The target was a phasin protein from Rhodobacterales.

Target sequence: MTTQNTQTAMFDIQNLFNPKGSQDLFKTMASMNERMTAIFVEAGTRSVEIMTATTKQSLSNLSEVAQVHEEPAEYTKAYSEFAQKQMDLLKRSAQEVGEVNQKAGTETQELISEVGEEVNGKFAASAKEAGEKLTANAKEASERLTASAKEATDKVKSAAKDAADKSTSDKTASASKKSS

Starting minibinder: SIATFVGIFNSIQDLTVFVLRAGGDGGMTERQRRYLQRSVRYLEERFDSALRDFEADVRRLAN

Co-folded model of the target and the binder:
Amino acid sequence: MTTQNTQTAMFDIQNLFNPKGSQDLFKTMASMNERMTAIFVEAGTRSVEIMTATTKQSLSNLSEVAQVHEEPAEYTKAYSEFAQKQMDLLKRSAQEVGEVNQKAGTETQELISEVGEEVNGKFAASAKEAGEKLTANAKEASERLTASAKEATDKVKSAAKDAADKSTSDKTASASKKSS
Amino acid sequence: SIATFVGIFNSIQDLTVFVLRAGGDGGMTERQRRYLQRSVRYLEERFDSALRDFEADVRRLAN
């Protein structure tokens, strides 16, 4: 047993023998846990609402374009509009989810600062560290979703250009074949 | 988890690319339409499963 453990044990015993101090700390930690849970649940619920609406609209757009039977020129218009809808939807949704998570991180930091003012010492430092990790994780998740949406947007733009070029090339090749 | 939702977004994007390439070939064949419809249904189920997992996680945090 180290000297540090002996002093820590004595400090813990002194806190146990001060019922008011122990009850105040417990009430503060319970309040923090409840408020932290509320922030996380709100952010997660809002994020899932955004993703649910996005998923339903994206799949609806896919189903809608599957029914296009028009002439080639109208195909080009319908498919270009579809591509634009999908790109805008994914980008907007990733941005909205990211903003929700950043707001939750900000609220977490404010809560940690408030608790730190009410609770001295070791518990305030631990709560601050937990809040900083949550904020960093939310920011990382937002950046990953934003990067994925940008990559997906570039991929769709490239595919749309390839499809347009291929359609034009097929038309030219058909005309050349007929003239021979 | 966030990885699951990112995976679903990527799969939707792969279907988007598939549709656009079929458009360049003069539209989707019936076989391609059926593939798209099956893929959409699969992604709906994957999303519902991910949503149920998320709701379960939220329930654990509230308790």

All structures and changes in binding described here were computed, and none was checked by experiment.

## Mutant 1

The binder received valine in place of Gln13, which lay against target Leu90 and Ala152, and histidine in place of Arg33, which hydrogen-bonded to target His69 and the Ala66 backbone. Together the mutations decreased predicted affinity, so the starting design remained the reference.

Val13 kept only target Ala152, His33 touched Ala66 without either hydrogen bond, and binder Asn10 lost its bond to target Ser148. Both replacements probably lacked reach.

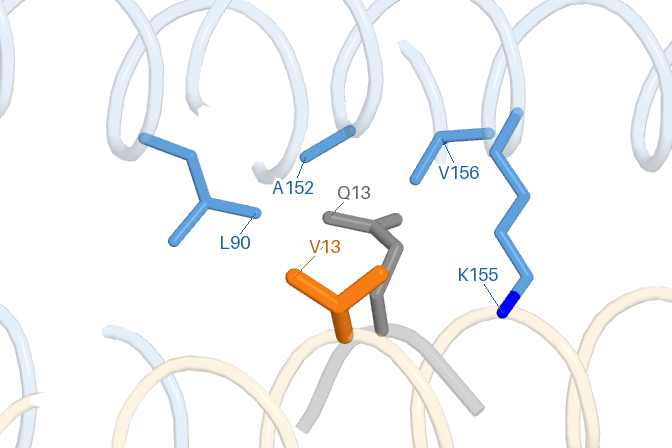
Valine (orange) in place of Gln13 (gray), with target Leu90, Ala152, Lys155 and Val156 in blue. In every panel, a dashed line is a polar contact in that particular model; some don't hold up in repeat predictions, and the text doesn't count them.

## Mutant 2

Phenylalanine went in place of Val19, which contacted target Val65 and Phe82, and tyrosine in place of Phe47, which contacted target Met51, Thr52 and Thr55. The prediction classed this mutant as strongly affinity-reducing.

The binder could not be placed reliably, so no contacts explained the loss. Either larger side chain may have crowded the interface.

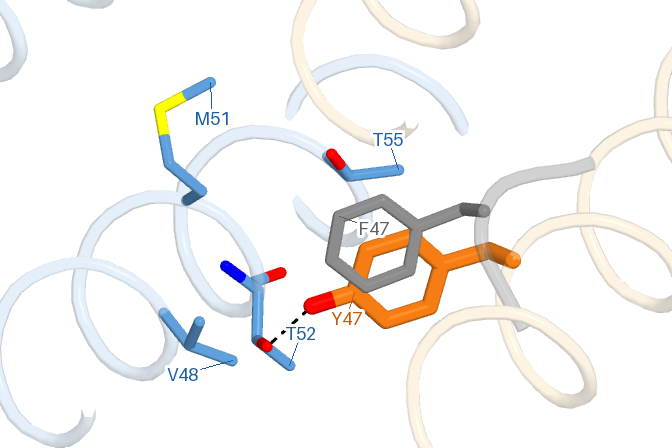
Tyrosine in place of Phe47, with target Val48, Met51, Thr52 and Thr55.

## Mutant 3

This mutant had phenylalanine in place of Leu20, which touched target Ala83, Ala159 and Ala160, and isoleucine in place of Phe47, beside target Met51, Thr52 and Thr55. Relative to the reference, predicted affinity was about the same, and neither mutation was kept.

Phe20 added target Phe82 and Val156, while Ile47 gave up Met51. The effects may have been small or may have cancelled.

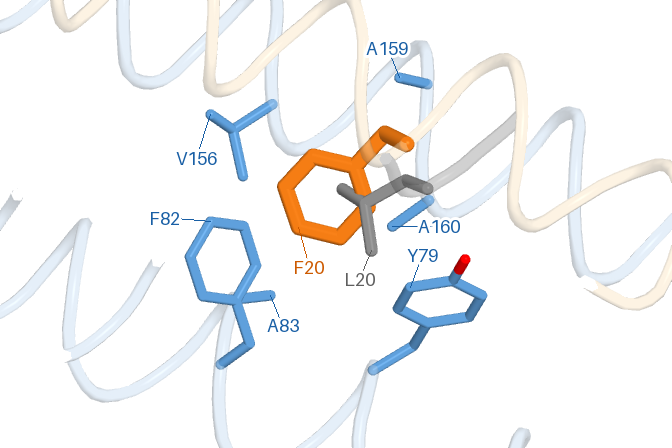
Phenylalanine in place of Leu20, with target Phe82, Ala83, Val156, Ala159 and Ala160.

## Mutant 4

Alanine went in place of Ile12, a first-helix residue resting against target Ser58. Once it was introduced, the modelled interaction strengthened, and this mutant became the reference.

Ala12 only grazed target Ser58, Leu59 and Leu62, but binder Gln13 gained a hydrogen bond to Ser58. Binder Phe9 and Leu20 reached target Ala152 and Val156, respectively, although contacts with target Met51 and Gly44 were lost along the second helix. Removing a branched side chain probably let the first helix settle closer.

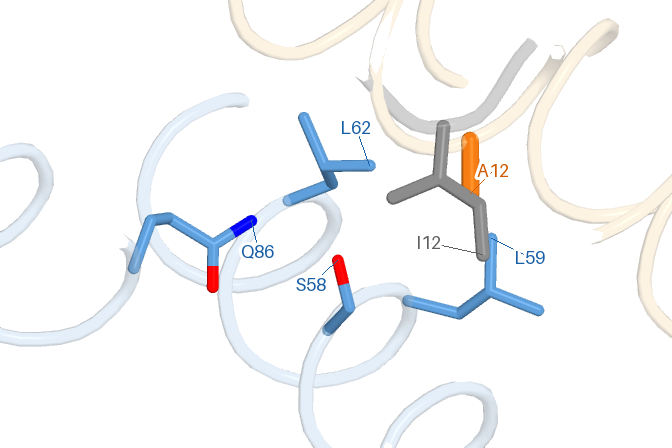
Alanine in place of Ile12, with target Ser58, Leu59, Leu62 and Gln86.

## Mutant 5

Glutamine went in place of both Leu20 and Arg33. The leucine sat among target Phe82, Ala83, Val156, Ala159 and Ala160, and the arginine now leaned on target Ala66 and His69. The pair greatly decreased predicted affinity.

Gln33 hydrogen-bonded to the target Ala66 backbone and still met His69, but Gln20 merely brushed target Phe82, Ala83 and Ala152. Hydrogen bonds to target Ser58 and Ser148 disappeared. A polar amide likely suited the nonpolar patch poorly, though neither mutation was tested alone.

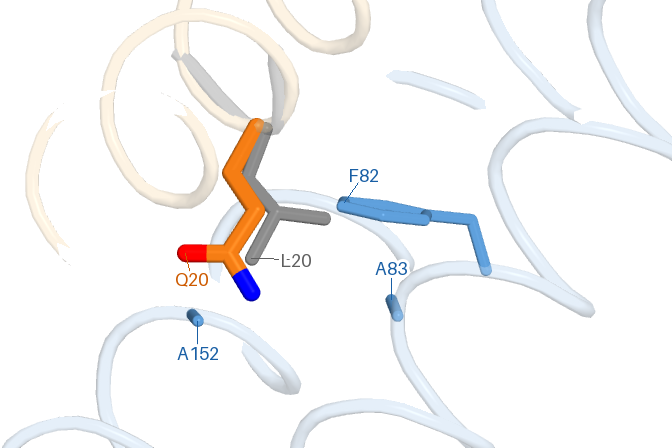
Glutamine in place of Leu20, with target Phe82, Ala83 and Ala152 and the old binder overlaid on the new pose.

## Mutant 6

Phenylalanine went in place of Asp14, which formed a salt bridge with target Lys155, and glutamate in place of Arg33, next to target Ala66 and His69. The computed classification was strongly affinity-reducing.

No dependable structure emerged. Removing the salt bridge and reversing the charge at position 33 were both plausible causes.

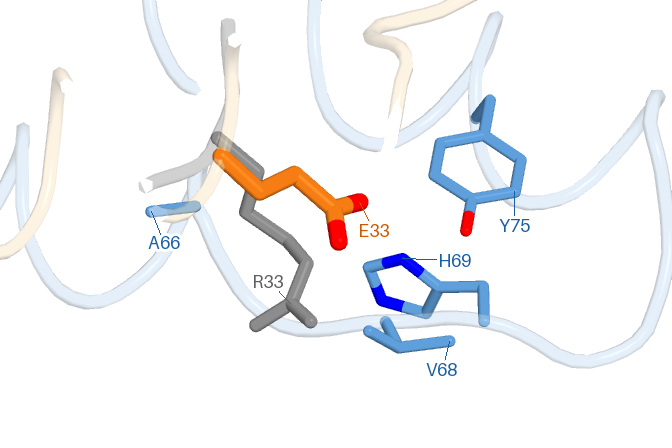
Glutamate in place of Arg33, with target Ala66, Val68, His69 and Tyr75.

## Mutant 7

Proline went in place of Glu44, which lay against target Leu59 from the second helix. Relative to the reference, predicted affinity was lowered.

Pro44 still touched Leu59, so the contacts did not explain the result. Proline lacks a backbone amide hydrogen and may have disturbed the helix.

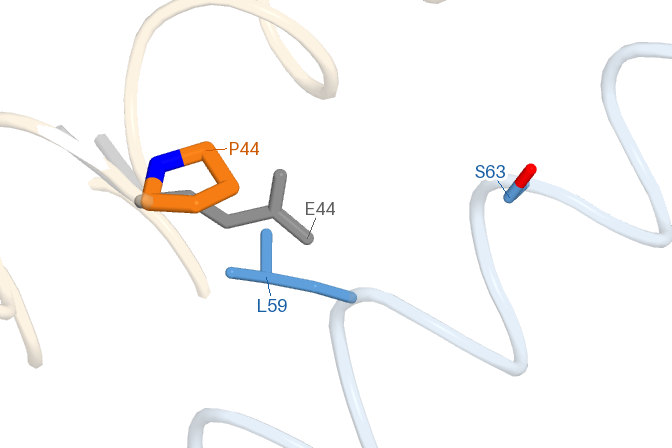
Proline in place of Glu44, with target Leu59 and Ser63.

## Mutant 8

Leucine was next in place of Glu44, the same neighbor of target Leu59. With it introduced, the modelled interaction weakened.

Again the Leu59 contact survived. Since leucine suits helices, backbone disruption could not readily explain both results. Glutamate's charge or polarity, absent from both mutants, may have mattered.

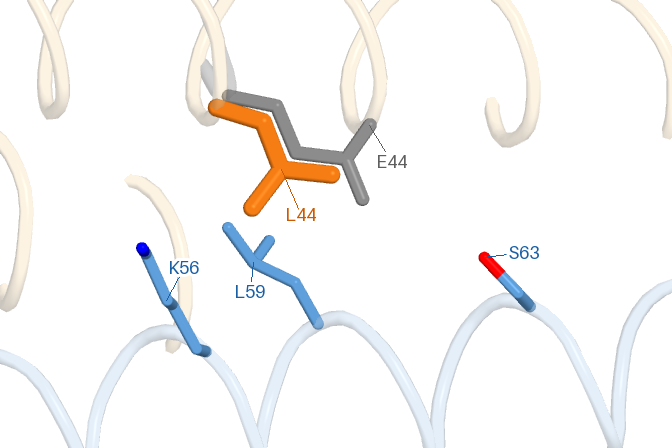
Leucine in place of Glu44, with target Lys56, Leu59 and Ser63.

## Mutant 9

The binder received methionine in place of Leu36, which spanned target Leu62 and Ala66. This mutation decreased its predicted affinity.

Met36 held only Leu62. Binder Met28 picked up target Ala66, while binder Arg33 left target His69. Branched leucine probably filled this space better than flexible methionine.

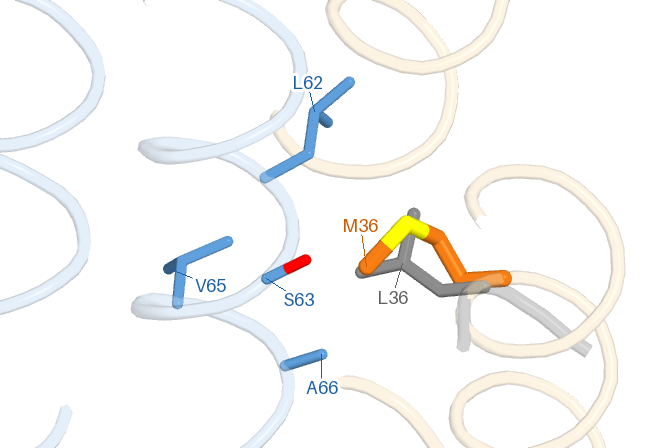
Methionine in place of Leu36, with target Leu62, Ser63, Val65 and Ala66.

## Mutant 10

Serine went in place of Asn10, which hydrogen-bonded to target Ser148. The mutant was predicted to be roughly affinity-neutral and was not kept.

Ser10 made no lasting target contact, suggesting that the hydrogen bond contributed little.

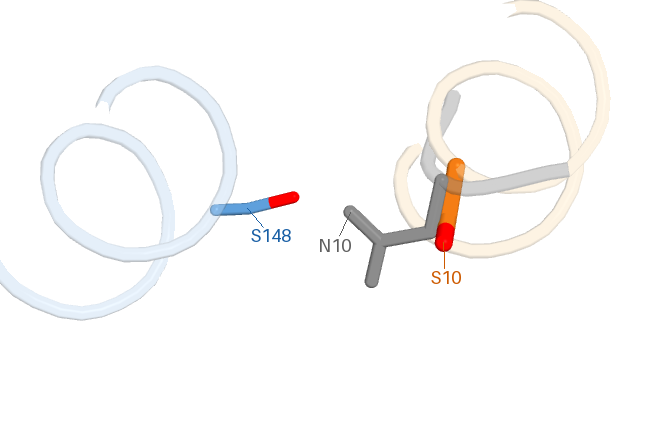
Serine in place of Asn10, with target Ser148.

## Mutant 11

Isoleucine went in place of Phe47, now against target Thr52, Thr55 and Lys56, and asparagine in place of Phe54, against target Val48. Predicted affinity was raised relative to the reference, and both mutations were carried forward.

Ile47 kept the same partners, Asn54 only skimmed Val48, and binder Asp48 gained a salt bridge to target Lys56. Shedding aromatic bulk may have let the second helix seat better, but neither mutation could be credited alone.

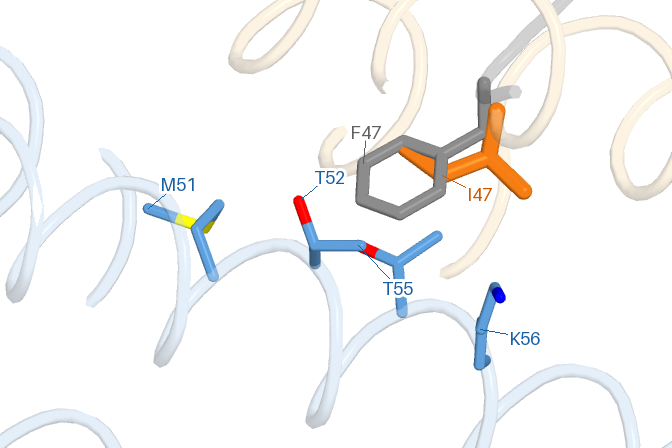
Isoleucine in place of Phe47, with target Met51, Thr52, Thr55 and Lys56.

## Mutant 12

Phenylalanine went in place of Gln13, which hydrogen-bonded to target Ser58 and touched Leu90 and Ala152. Asparagine went in place of Gly24, loosely adjacent to target Ala163, Lys166, Ser167 and Asp170. With both introduced, the modelled interaction weakened.

Phe13 spread across target Thr54, Ser58, Gln86, Leu90 and Ala152, and Asn24 met target Ala163. However, the hydrogen bond was gone and binder Ala12 lost target Leu59. Broader contact apparently did not make up for those losses.

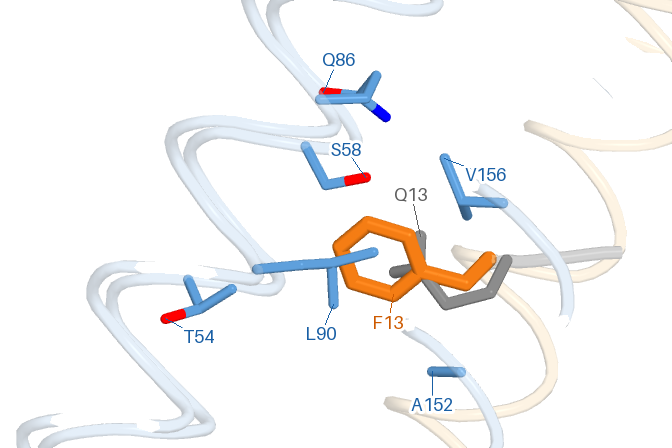
Phenylalanine in place of Gln13, with target Thr54, Ser58, Gln86, Leu90 and Ala152.

## Mutant 13

Arginine went in place of Gln13, the hydrogen-bond partner of target Ser58. The mutation decreased the binder's predicted affinity.

Arg13 found no stable partner, and the binder sat differently on the target. A long, charged side chain probably fitted poorly where the neutral amide had been.

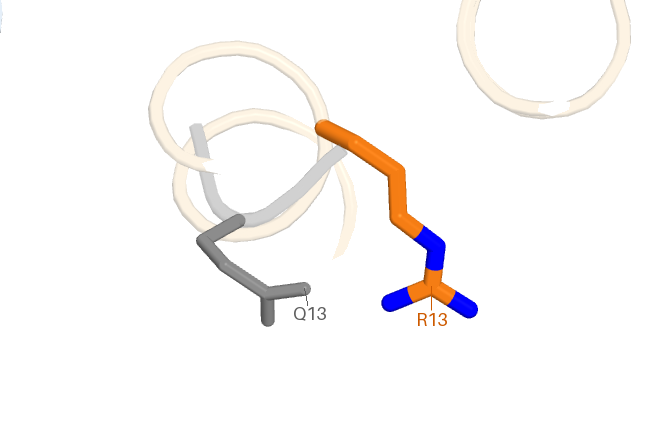
Arginine in place of Gln13, with the old binder overlaid on the new pose and no target residue near enough to draw.

## Mutant 14

Alanine went in place of Asn54, which skimmed target Val48, and lysine in place of Glu55, which had no consistent target contact. The mutant was classed as affinity-enhancing in the prediction and became the reference.

Ala54 nestled against Val48, while Lys55 lay along target Thr45 and formed a salt bridge with target Glu49. Binder Phe5 gained target Met51 and Thr52, binder Gln37 gained target Ala66, and binder Ile2 lost target Leu145. A helix-favoring alanine and a complementary charge could both have helped.

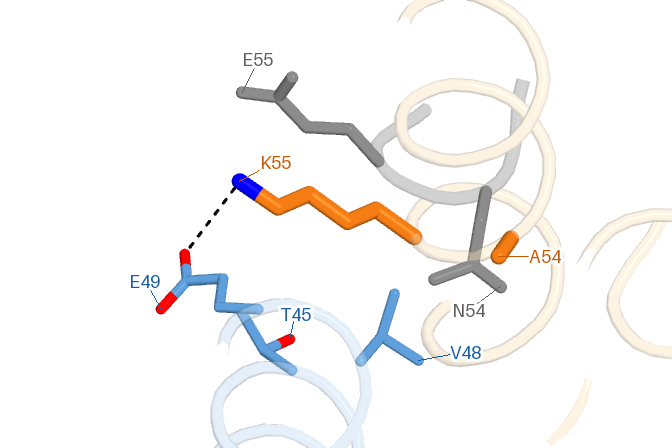
Alanine in place of Asn54 and lysine in place of Glu55, with target Thr45, Val48 and Glu49 and the old binder overlaid on the new pose.

## Mutant 15

Tyrosine went in place of Phe9, which contacted target Met51, Thr54 and Leu90, and arginine in place of Gln37, which contacted target Ala66. Predicted affinity was neither clearly raised nor lowered, and the reference stood.

Tyr9 traded target Leu90 for Ala149, and Arg37 hydrogen-bonded to the Ala66 backbone. Losing the bond to target Ser58 and contacts with target Phe40 may have offset the gains.

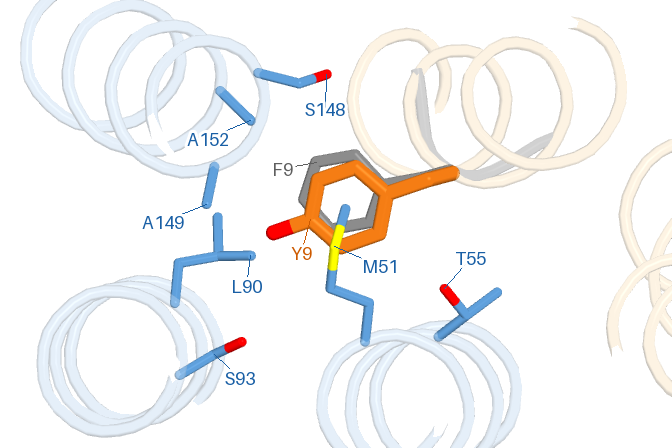
Tyrosine in place of Phe9, with target Met51, Leu90 and Ala149 and the old binder overlaid on the new pose.

## Mutant 16

Tryptophan went in place of Gln37, beside target Ala66, and glutamate in place of Asp48, the salt-bridge partner of target Lys56. The modelled interaction persisted essentially unaltered, and neither mutation was kept.

Trp37 rested on target Ser63 instead, and binder Arg33 also left Ala66. Glu48 preserved the salt bridge, suggesting that either acid could serve.

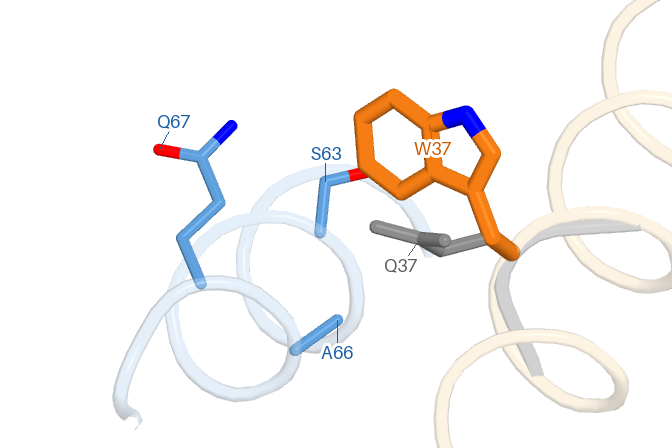
Tryptophan in place of Gln37, with target Ser63, Ala66 and Gln67.

## Final design

Mutant 14 was the best overall, with far better predicted binding than the start. It carried alanine in place of Ile12, isoleucine in place of Phe47, alanine in place of Phe54 and lysine in place of Glu55.

Final sequence: SIATFVGIFNSAQDLTVFVLRAGGDGGMTERQRRYLQRSVRYLEERIDSALRDAKADVRRLAN

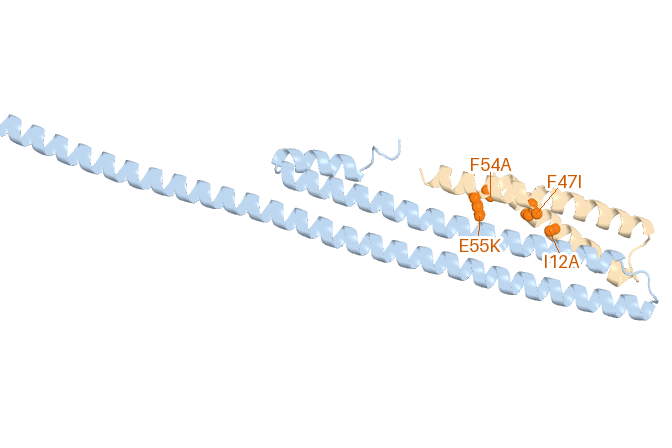
The final complex, with the target pale blue, the binder pale orange and side chains that differ from the start as orange spheres.

## What the predictions favored

The predictions favored a largely nonpolar face across both binder helices. Phe5 and Phe9 covered target Met51, while Val19 and Leu20 met target Phe82. Binder Leu15, Leu36, Val40 and Leu43 lined target Leu59 and Leu62, and binder Leu51, Val58 and Leu61 continued the face from target Val48 to Phe40.

Smaller side chains were favored at binder position 12 and, in combination, at 47 and 54. The preferred polar residues were glutamine at 13 for target Ser58, an acid at 48 for target Lys56, and lysine at 55, tested together with Ala54, for target Glu49. Binder Thr16, never varied, hydrogen-bonded to target Gln86.

The predictions disfavored arginine at binder position 13, methionine at 36, and proline or leucine at 44. Paired mutations that replaced Gln13 or Arg33 also fared worse. The largest predicted losses came from enlarging positions 19 and 47 together, or from replacing Arg33 while making position 20 polar or removing the acid at 14.